Researcher: A tyrosine on one helix of the target, a vertebrate MADS-box domain-containing protein, meets all three CDR loops of the starting nanobody. Here are the sequences, each numbered sequentially rather than by an antibody scheme.

Target: MGRKKIQISRIVDQRNRQVTFTKRKFGLMKKAYELSVLCDCEIALIIFNSTNRLFQYASTDMDKVLLKYTEYSEPHESRTNTDILEVERFHQLSFEFLRL

Starting nanobody: QVQLQESGGGLVQPGGSLRLSCAASGRTDNIIHMSWFRQAPGKEREFVAVAYPAIGRKFYADSVQGRFTVSRDDAKNTVYLQMNSLKPEDTAVYYCAIHRFSSSGYALTYWGQGTQVTVSA

A model of the two together, with the target as the first chain:
């Protein structure tokens, strides 16, 4: 592998954390926009920073997406950070097993 | 698991007021939204009001905007629907719902049994 593996943990330096938040928030919203247009789907993102300031993105209108979500009555997938870490851990273990 | 029990329905004259209550028990953490729906005879269930507690937002169906208010008493695990300036068109069974996520990787909606509201002269 030619790429350095990035450790994801809380950034301690406040100035670096703010710069990283701004850049990654914009990148996330851009990816959400691309997904919405490329795959013809409606997206809403809601972000609270470490001081509880709210930032949002919606592909159409936040109120319209939230109302659609409210009226959606079927069970649906819901992911958390724990779920993401478990998938990554499973992939890493499977990759190592196959190399043996 | 969440169990929901609605109360406060009844018969009221046009222009009157009622307050519906929805008492929640069981798993009441990780709530995404709390909502009210209604179903009149021969019609499909329709959205009335919703609260998204994490973002402090509330939405109402156009037909009830300005007349109904959804709220929550966290200490009592109770959701309310204040209904003012009631009209005959508001006659329906009213259902409380809580949408929450669980450790299974899914979000689910839990429904109450409903409470009847009748608005007639």
């Amino acid at each position: 592998m030619g790429r350095k593996k990035i450790q994801i943990s809380r950034i301690v330096d406040q100035r670096n954390r703010q710069v990283t938040f701004t850049k990654r928030k914009f990148g996330l919203m851009k990816k959400a926009y691309e997904l919405s247009v490329l795959c013809d789907c409606e997206i809403a993102l809601i972000i609270f920073n470490s001081t509880n300031r709210l930032f949002q993105y919606a592909s159409t209108d936040m109120d319209k997406v939230l109302l659609k979500y409210t009226e959606y009555s079927e069970p649906h997938e819901s992911r958390t950070n724990t779920d993401i870490l478990e998938v990554e851990r499973f992939h890493q273990l499977s990759f190592e097993f196959l190399r043996l | 698991q969440v169990q929901l029990q609605e109360s406060g329905g009844g018969l009221v004259q046009p222009g009157g007021s009622l307050r519906l209550s929805c008492a929640a028990s069981g798993r009441t953490d990780n709530i995404i939204h709390m909502s009210w729906f209604r179903q009149a005879p021969g019609k499909e269930r329709e959205f009335v009001a919703v609260a998204y507690p994490a973002i402090g937002r509330k939405f109402y169906a156009d037909s009830v905007q300005g007349r109904f208010t959804v709220s929550r008493d966290d200490a009592k695990n109770t959701v309310y629907l204040q209904m003012n300036s009631l009209k005959p068109e508001d006659t329906a069974v009213y259902y409380c719902a809580i949408h929450r996520f669980s450790s299974s990787g899914y979000a689910l909606t839990y429904w109450g049994q409903g409470t009847q509201v009748t608005v007639s002269a």

Modeller: That is target Tyr69. The site spans its helix, from Asp63 to Glu71, the following loop out to Ser78, and strand residues Ile46 and Phe48. All structures and outcomes here are computed predictions, untested by experiment.

Researcher: Every mutation is in the binder, and each variant is compared with the best design so far, the reference. What about His33 to Phe, in CDR1, where histidine rests on target Tyr69 and Thr70?

Modeller: The predicted effect is negative, and the variant has no reliable pose. A larger, nonpolar ring may fit poorly beside those residues.

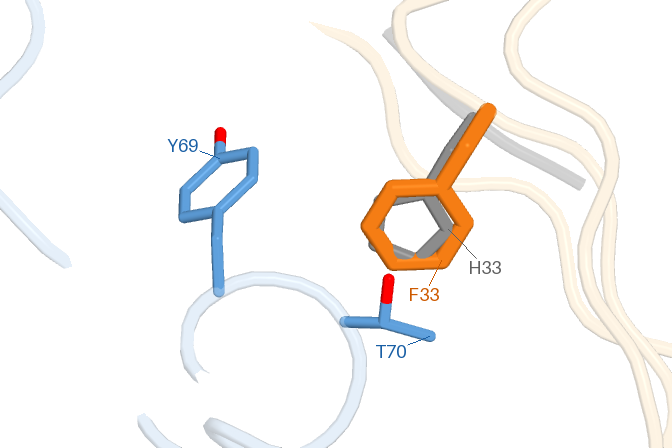
His33 to Phe beside target Tyr69 and Thr70, with the old side chain gray, the new orange and target residues blue. Only one of the repeated predictions is pictured each time, with dashes for its possible hydrogen bonds; the description keeps to bonds found in a majority of the models.

Researcher: And Ala54 to Leu, Phe59 to Leu, Gly105 to Ala and Tyr106 to Ser? In CDR2, Ala54 grazes target Phe48 and Phe59 covers Asp63, Leu66 and Leu67. In CDR3, Gly105 hydrogen-bonds backbone to backbone with target Ser78, and Tyr106 lies against His76.

Modeller: Together they have a negative predicted effect. The pose becomes uncertain, and no single mutation can be blamed.

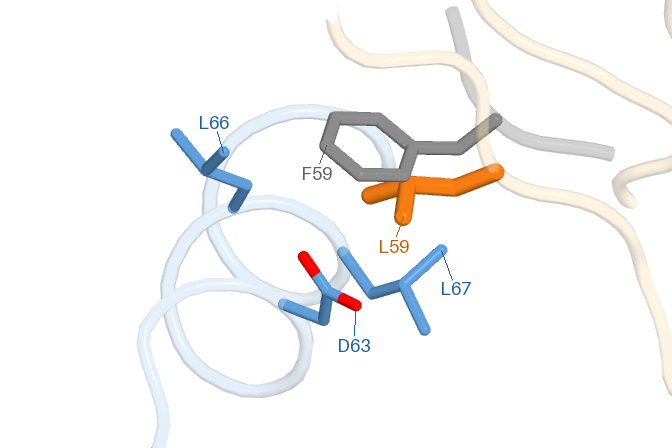
Phe59 to Leu with target Asp63, Leu66 and Leu67.

Researcher: Take Ile55 to Leu, Phe59 to Lys, Phe101 to Asp and Tyr106 to Phe. Ile55 contacts target Ile46 and Phe48, while Phe101, in CDR3, brushes Ser78.

Modeller: Strongly negative is the prediction, with no dependable placement. Putting a charge against the target's leucines could contribute.

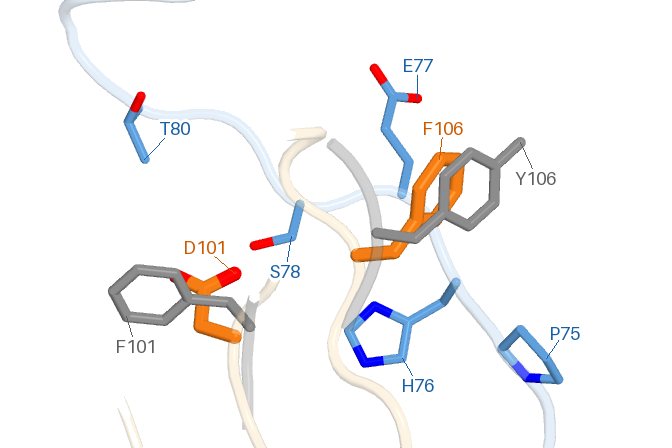
Tyr106 to Phe and Phe101 to Asp, overlaid on the earlier pose, near target His76 and Ser78.

Researcher: What of Thr109 to Lys, in CDR3, where threonine hardly reaches target Tyr72?

Modeller: The predicted effect is neutral, so the reference stays. Lysine hydrogen-bonds to the backbone of target Thr70 and Tyr72 and contacts Ser73. Binder His99 loses its hydrogen bond to target Tyr69, perhaps offsetting that.

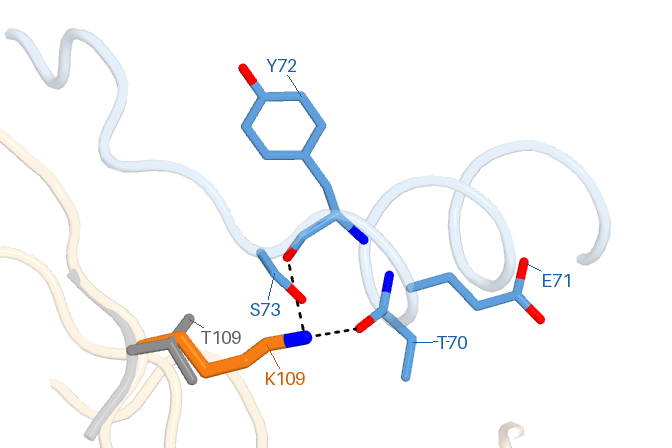
Thr109 to Lys with target Thr70, Tyr72 and Ser73.

Researcher: Consider Ala54 to Leu with Leu108 to Phe. The alanine skims target Phe48, and the CDR3 leucine sits on Pro75.

Modeller: This pair has a positive predicted effect and becomes the reference. Leu54 packs against target Phe48, and Phe108 stays on Pro75. Fuller hydrophobic contact is plausible, as aromatic rings stack well on proline, but their shares cannot be separated.

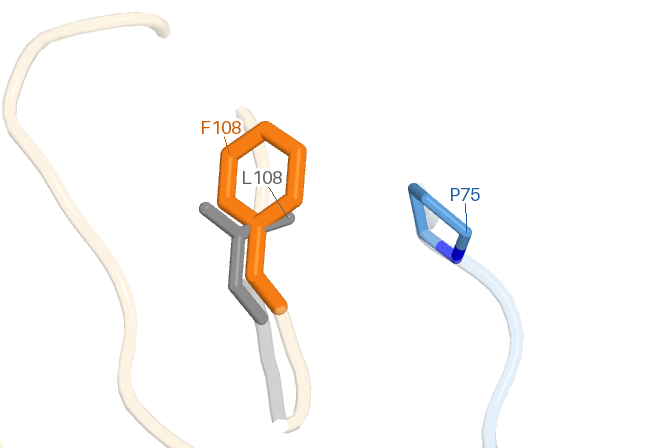
Leu108 to Phe with target Pro75.

Researcher: How about Arg57 to Pro and Gly105 to Gln? Arg57, in CDR2, hydrogen-bonds to target Gln56 and forms a salt bridge with Asp63. Gly105 pairs with the Ser78 backbone.

Modeller: The predicted effect is large and negative, and no convincing complex emerges. Proline cannot make that salt bridge, and glutamine may restrict a backbone that relies on glycine's flexibility.

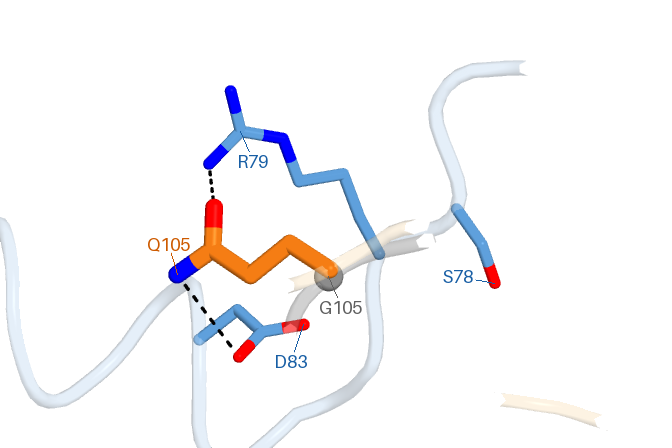
Gly105 to Gln near target Ser78, Arg79 and Asp83.

Researcher: Now Tyr52 to Gly, Arg57 to Ala, Phe59 to Leu and Phe108 to Leu. Tyr52, in CDR2, lies against target Leu66 and Tyr69, hydrogen-bonding to Thr70 and the backbone of Leu66 and Thr70. The others contact Asp63, the leucines and Pro75.

Modeller: They give a sharply negative predicted effect and an unresolved pose, probably because so much of the contact with the helix disappears at once.

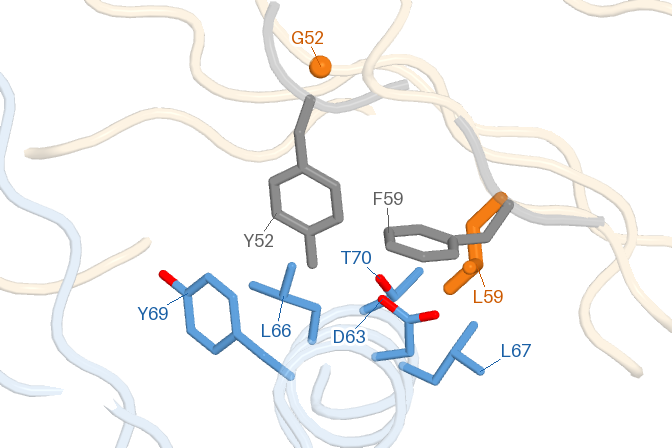
Tyr52 to Gly and Phe59 to Leu, overlaid on the earlier pose, with target Leu66, Tyr69 and Thr70.

Researcher: And Thr109 to Lys on this reference, where threonine grazes target Tyr72 and Ser73?

Modeller: Here the predicted effect is positive, and the lysine is carried forward. It again bonds to the backbone of target Thr70 and Tyr72, where carbonyls near a helix end suit a positive charge. Binder His99 trades hydrogen bonds with target Tyr69 and His76 for one to the Tyr72 backbone. The contacts do not clearly explain why the lysine helps only with Leu54 and Phe108 present.

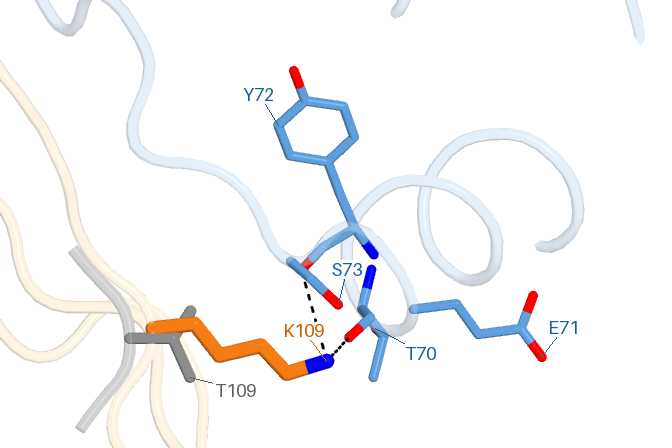
Thr109 to Lys near target Thr70, Glu71 and Tyr72.

Researcher: What about Arg57 to Lys with His99 to Asn? Arg57 reaches target Gln56, Met62 and Asp63. His99, in CDR3, touches Tyr69, Thr70 and the Tyr72 backbone.

Modeller: For this variant the predicted effect is negative. Lys57 keeps only the salt bridge, and Asn99 just hydrogen-bonds to target Tyr69. The lost contacts may matter in these surroundings.

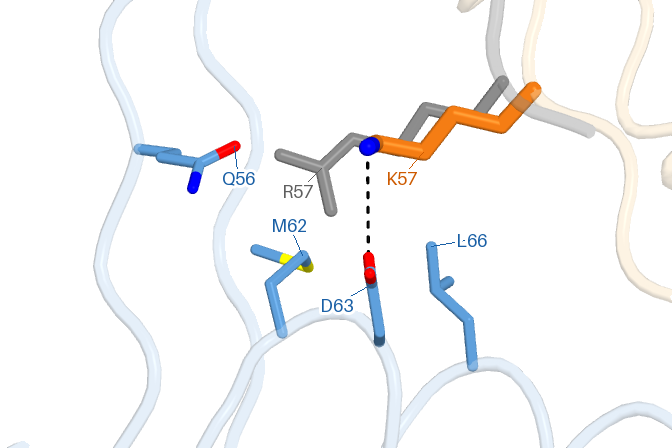
Arg57 to Lys with target Gln56, Met62 and Asp63.

Researcher: Suppose Phe108 goes to Arg, replacing the ring on target Pro75.

Modeller: That has a negative predicted effect. Arginine still touches the proline, but probably offers a poorer nonpolar surface, and binder Phe37 loses contact with target Glu71.

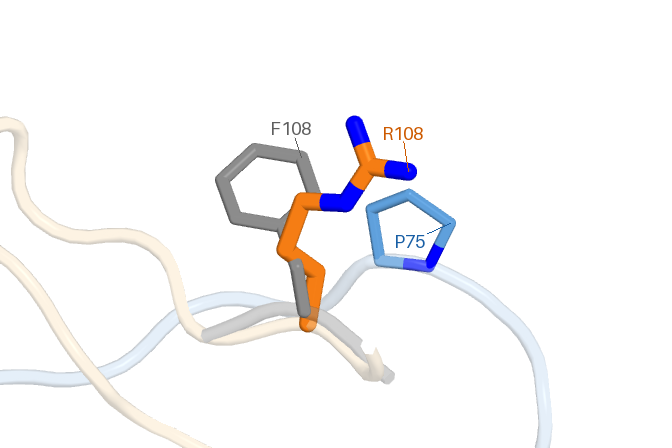
Phe108 to Arg with target Pro75.

Researcher: And Phe59 to Ile, over target Asp63, Leu66 and Leu67?

Modeller: Little changes in the prediction, and Phe59 stays. Isoleucine retains target Asp63 and Leu66 but loses Leu67, suggesting the ring is dispensable.

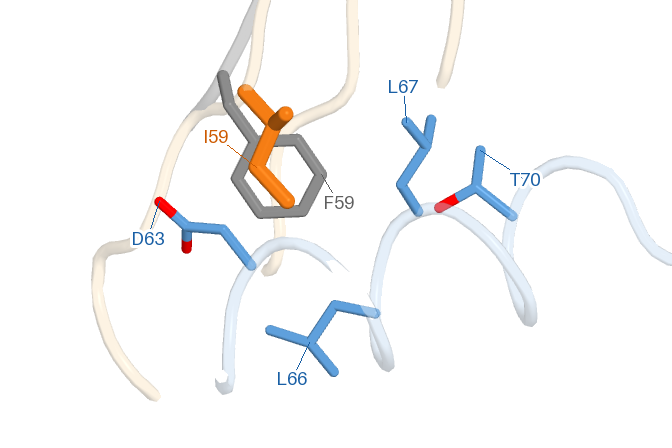
Phe59 to Ile with target Asp63, Leu66 and Leu67.

Researcher: Take Tyr52 to Trp, Leu54 to Ala, Tyr106 to Arg and Lys109 to Thr. These positions meet, respectively, the target's helix, Phe48, His76 and Glu77, and the backbone of Thr70 and Tyr72.

Modeller: The predicted effect is heavily negative, with no trustworthy pose. Tryptophan may crowd the helix, though contacts elsewhere are also given up.

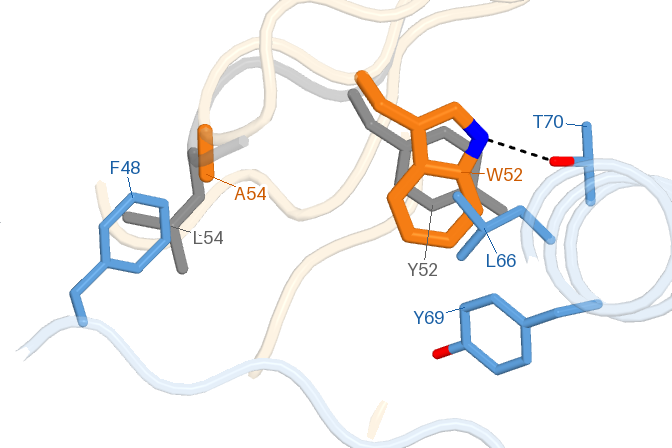
Tyr52 to Trp and Leu54 to Ala with target Phe48, Leu66 and Thr70.

Researcher: What does Arg57 to Asp do, at the salt bridge with target Asp63?

Modeller: It has a large negative predicted effect. Aspartate merely brushes target Leu66, losing Gln56, Met62 and Asp63. Attraction probably gives way to repulsion between the aspartates.

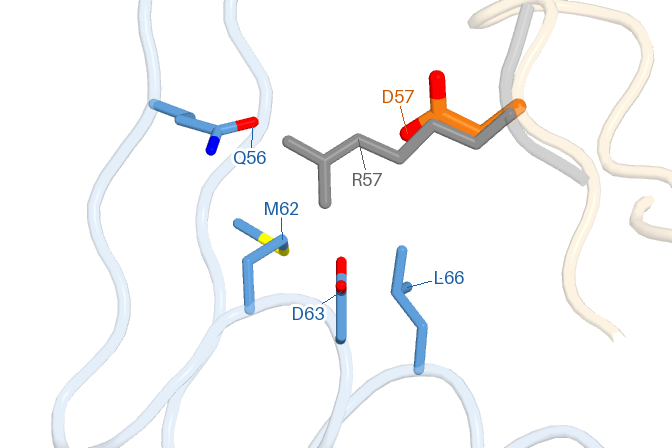
Arg57 to Asp with target Asp63 and Leu66.

Researcher: Consider Ile32 to Leu, Ser35 to Thr, Tyr52 to Phe and Tyr106 to Phe. In CDR1, Ile32 contacts target Tyr69 and Ser35 grazes Thr70. The tyrosines meet the helix and loop.

Modeller: Though each is conservative, their combined predicted effect is strongly negative, and the pose is uncertain. Losing the Tyr52 hydroxyl, a hydrogen-bonding group beside target Thr70, is one possible cause.

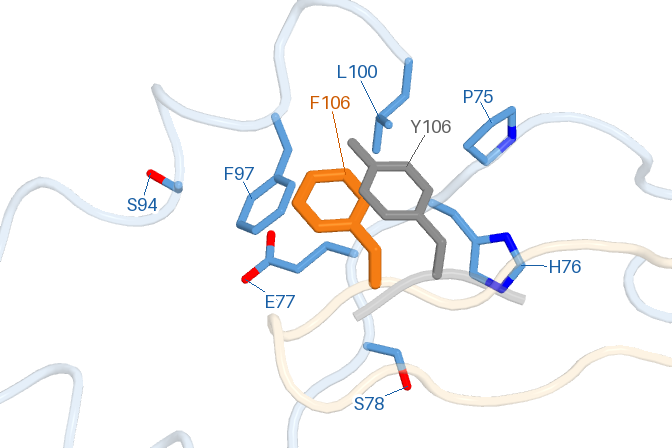
Tyr106 to Phe near target Pro75, His76 and Glu77.

Researcher: And His33 to Asn, Arg57 to Lys, His99 to Asn and Phe101 to Pro? Both histidines touch target Tyr69 and Thr70, Arg57 pairs with Asp63, and Phe101 skims Ser78.

Modeller: The predicted effect is positive, making this the reference. Asn33 only grazes target Tyr69 and Thr70, Lys57 keeps the salt bridge, Asn99 packs against Tyr69, and Pro101 barely reaches Ser78. Binder Tyr106 gains target Pro75, while Lys109 swaps its Tyr72 bond for contact with Ser73. Lys57 and Asn99 were unfavorable as a pair, so Asn33, Pro101 or both tip the balance, perhaps by easing crowding or stiffening CDR3.

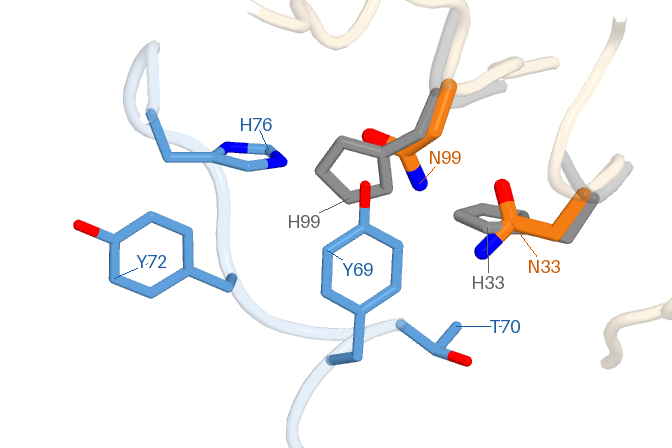
His99 to Asn and His33 to Asn with target Tyr69 and Thr70.

Researcher: How about Tyr52 to Phe, Phe59 to Leu, Asn99 to Asp and Tyr106 to Val? The first three lie along the target's helix, and Tyr106 spans its Pro75, His76 and Glu77.

Modeller: A large negative effect is predicted, without a reliable complex. The missing hydroxyl, added charge and smaller side chains could all contribute.

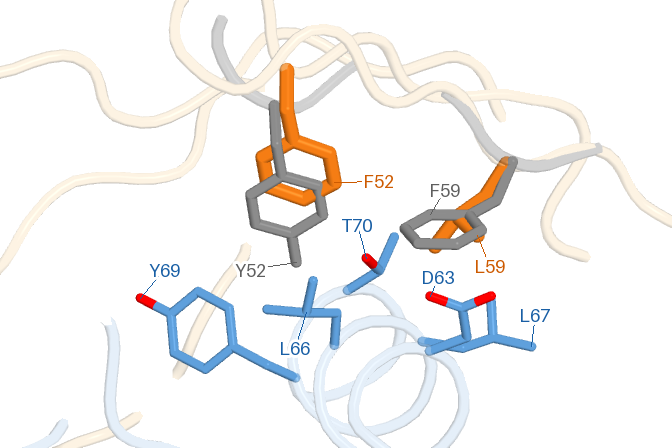
Tyr52 to Phe and Phe59 to Leu, overlaid on the earlier pose, with target Asp63, Leu66 and Thr70.

Researcher: And Ser35 to Lys, Leu54 to Met, Phe59 to Tyr and Tyr106 to Phe? Ser35 brushes target Thr70, Leu54 meets Phe48, Phe59 covers Asp63 and Leu66, and Tyr106 lies along the loop.

Modeller: Their predicted effect is very negative, and the placement is doubtful. Lysine may be too long beside target Thr70, but nothing isolates it.

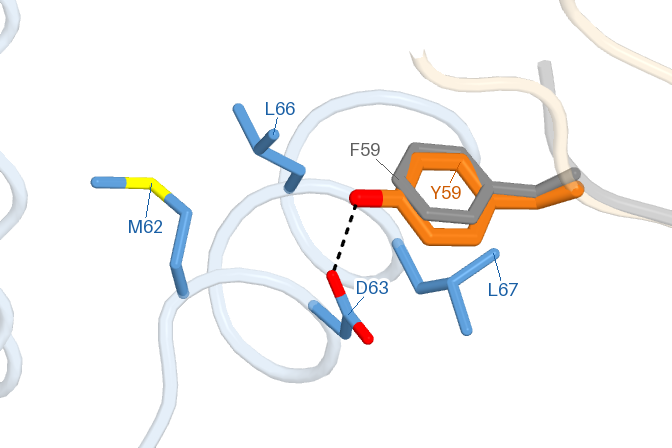
Phe59 to Tyr with target Asp63, Leu66 and Leu67.

Researcher: Which design comes out best?

Modeller: The one carrying Asn33, Leu54, Lys57, Asn99, Pro101, Phe108 and Lys109. It is predicted to be far better than the start, with a confidently modelled interface.

Final nanobody: QVQLQESGGGLVQPGGSLRLSCAASGRTDNIINMSWFRQAPGKEREFVAVAYPLIGKKFYADSVQGRFTVSRDDAKNTVYLQMNSLKPEDTAVYYCAINRPSSSGYAFKYWGQGTQVTVSA

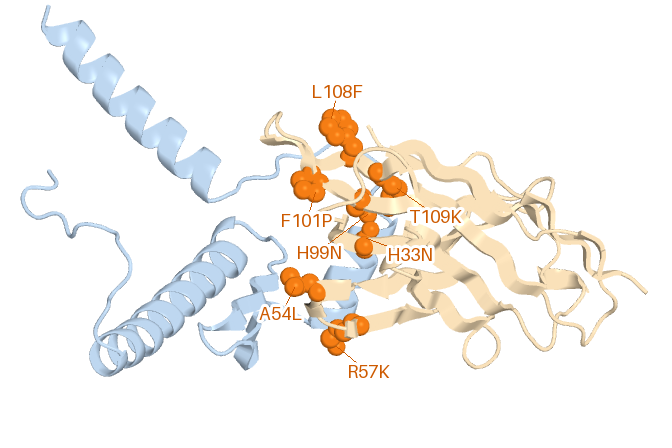
The final complex, with the target pale blue, the binder pale orange and side chains differing from the start as orange spheres.

Researcher: What does this target want from a binder?

Modeller: The predictions favor nonpolar cover of its helix by binder Ile32, Phe47, Val50 and Phe or Ile at 59, with Tyr52 hydrogen-bonding to target Leu66 and Thr70. Binder Leu54 and Ile55 suit the hydrophobic strand patch. Positive charges fit at 57, facing target Asp63, and, depending on context, at 109, by the Thr70 backbone. Along the target's loop, the predictions favor backbone pairing by binder Gly105 and Ala107, with aromatic Tyr106 and Phe108 against target Pro75.

They disfavor Asp at binder position 57, Arg at 108 and Phe at 33. Every variant altering Tyr52, Gly105 or Tyr106 also fares worse, but always with other mutations, so the case for keeping those is less direct.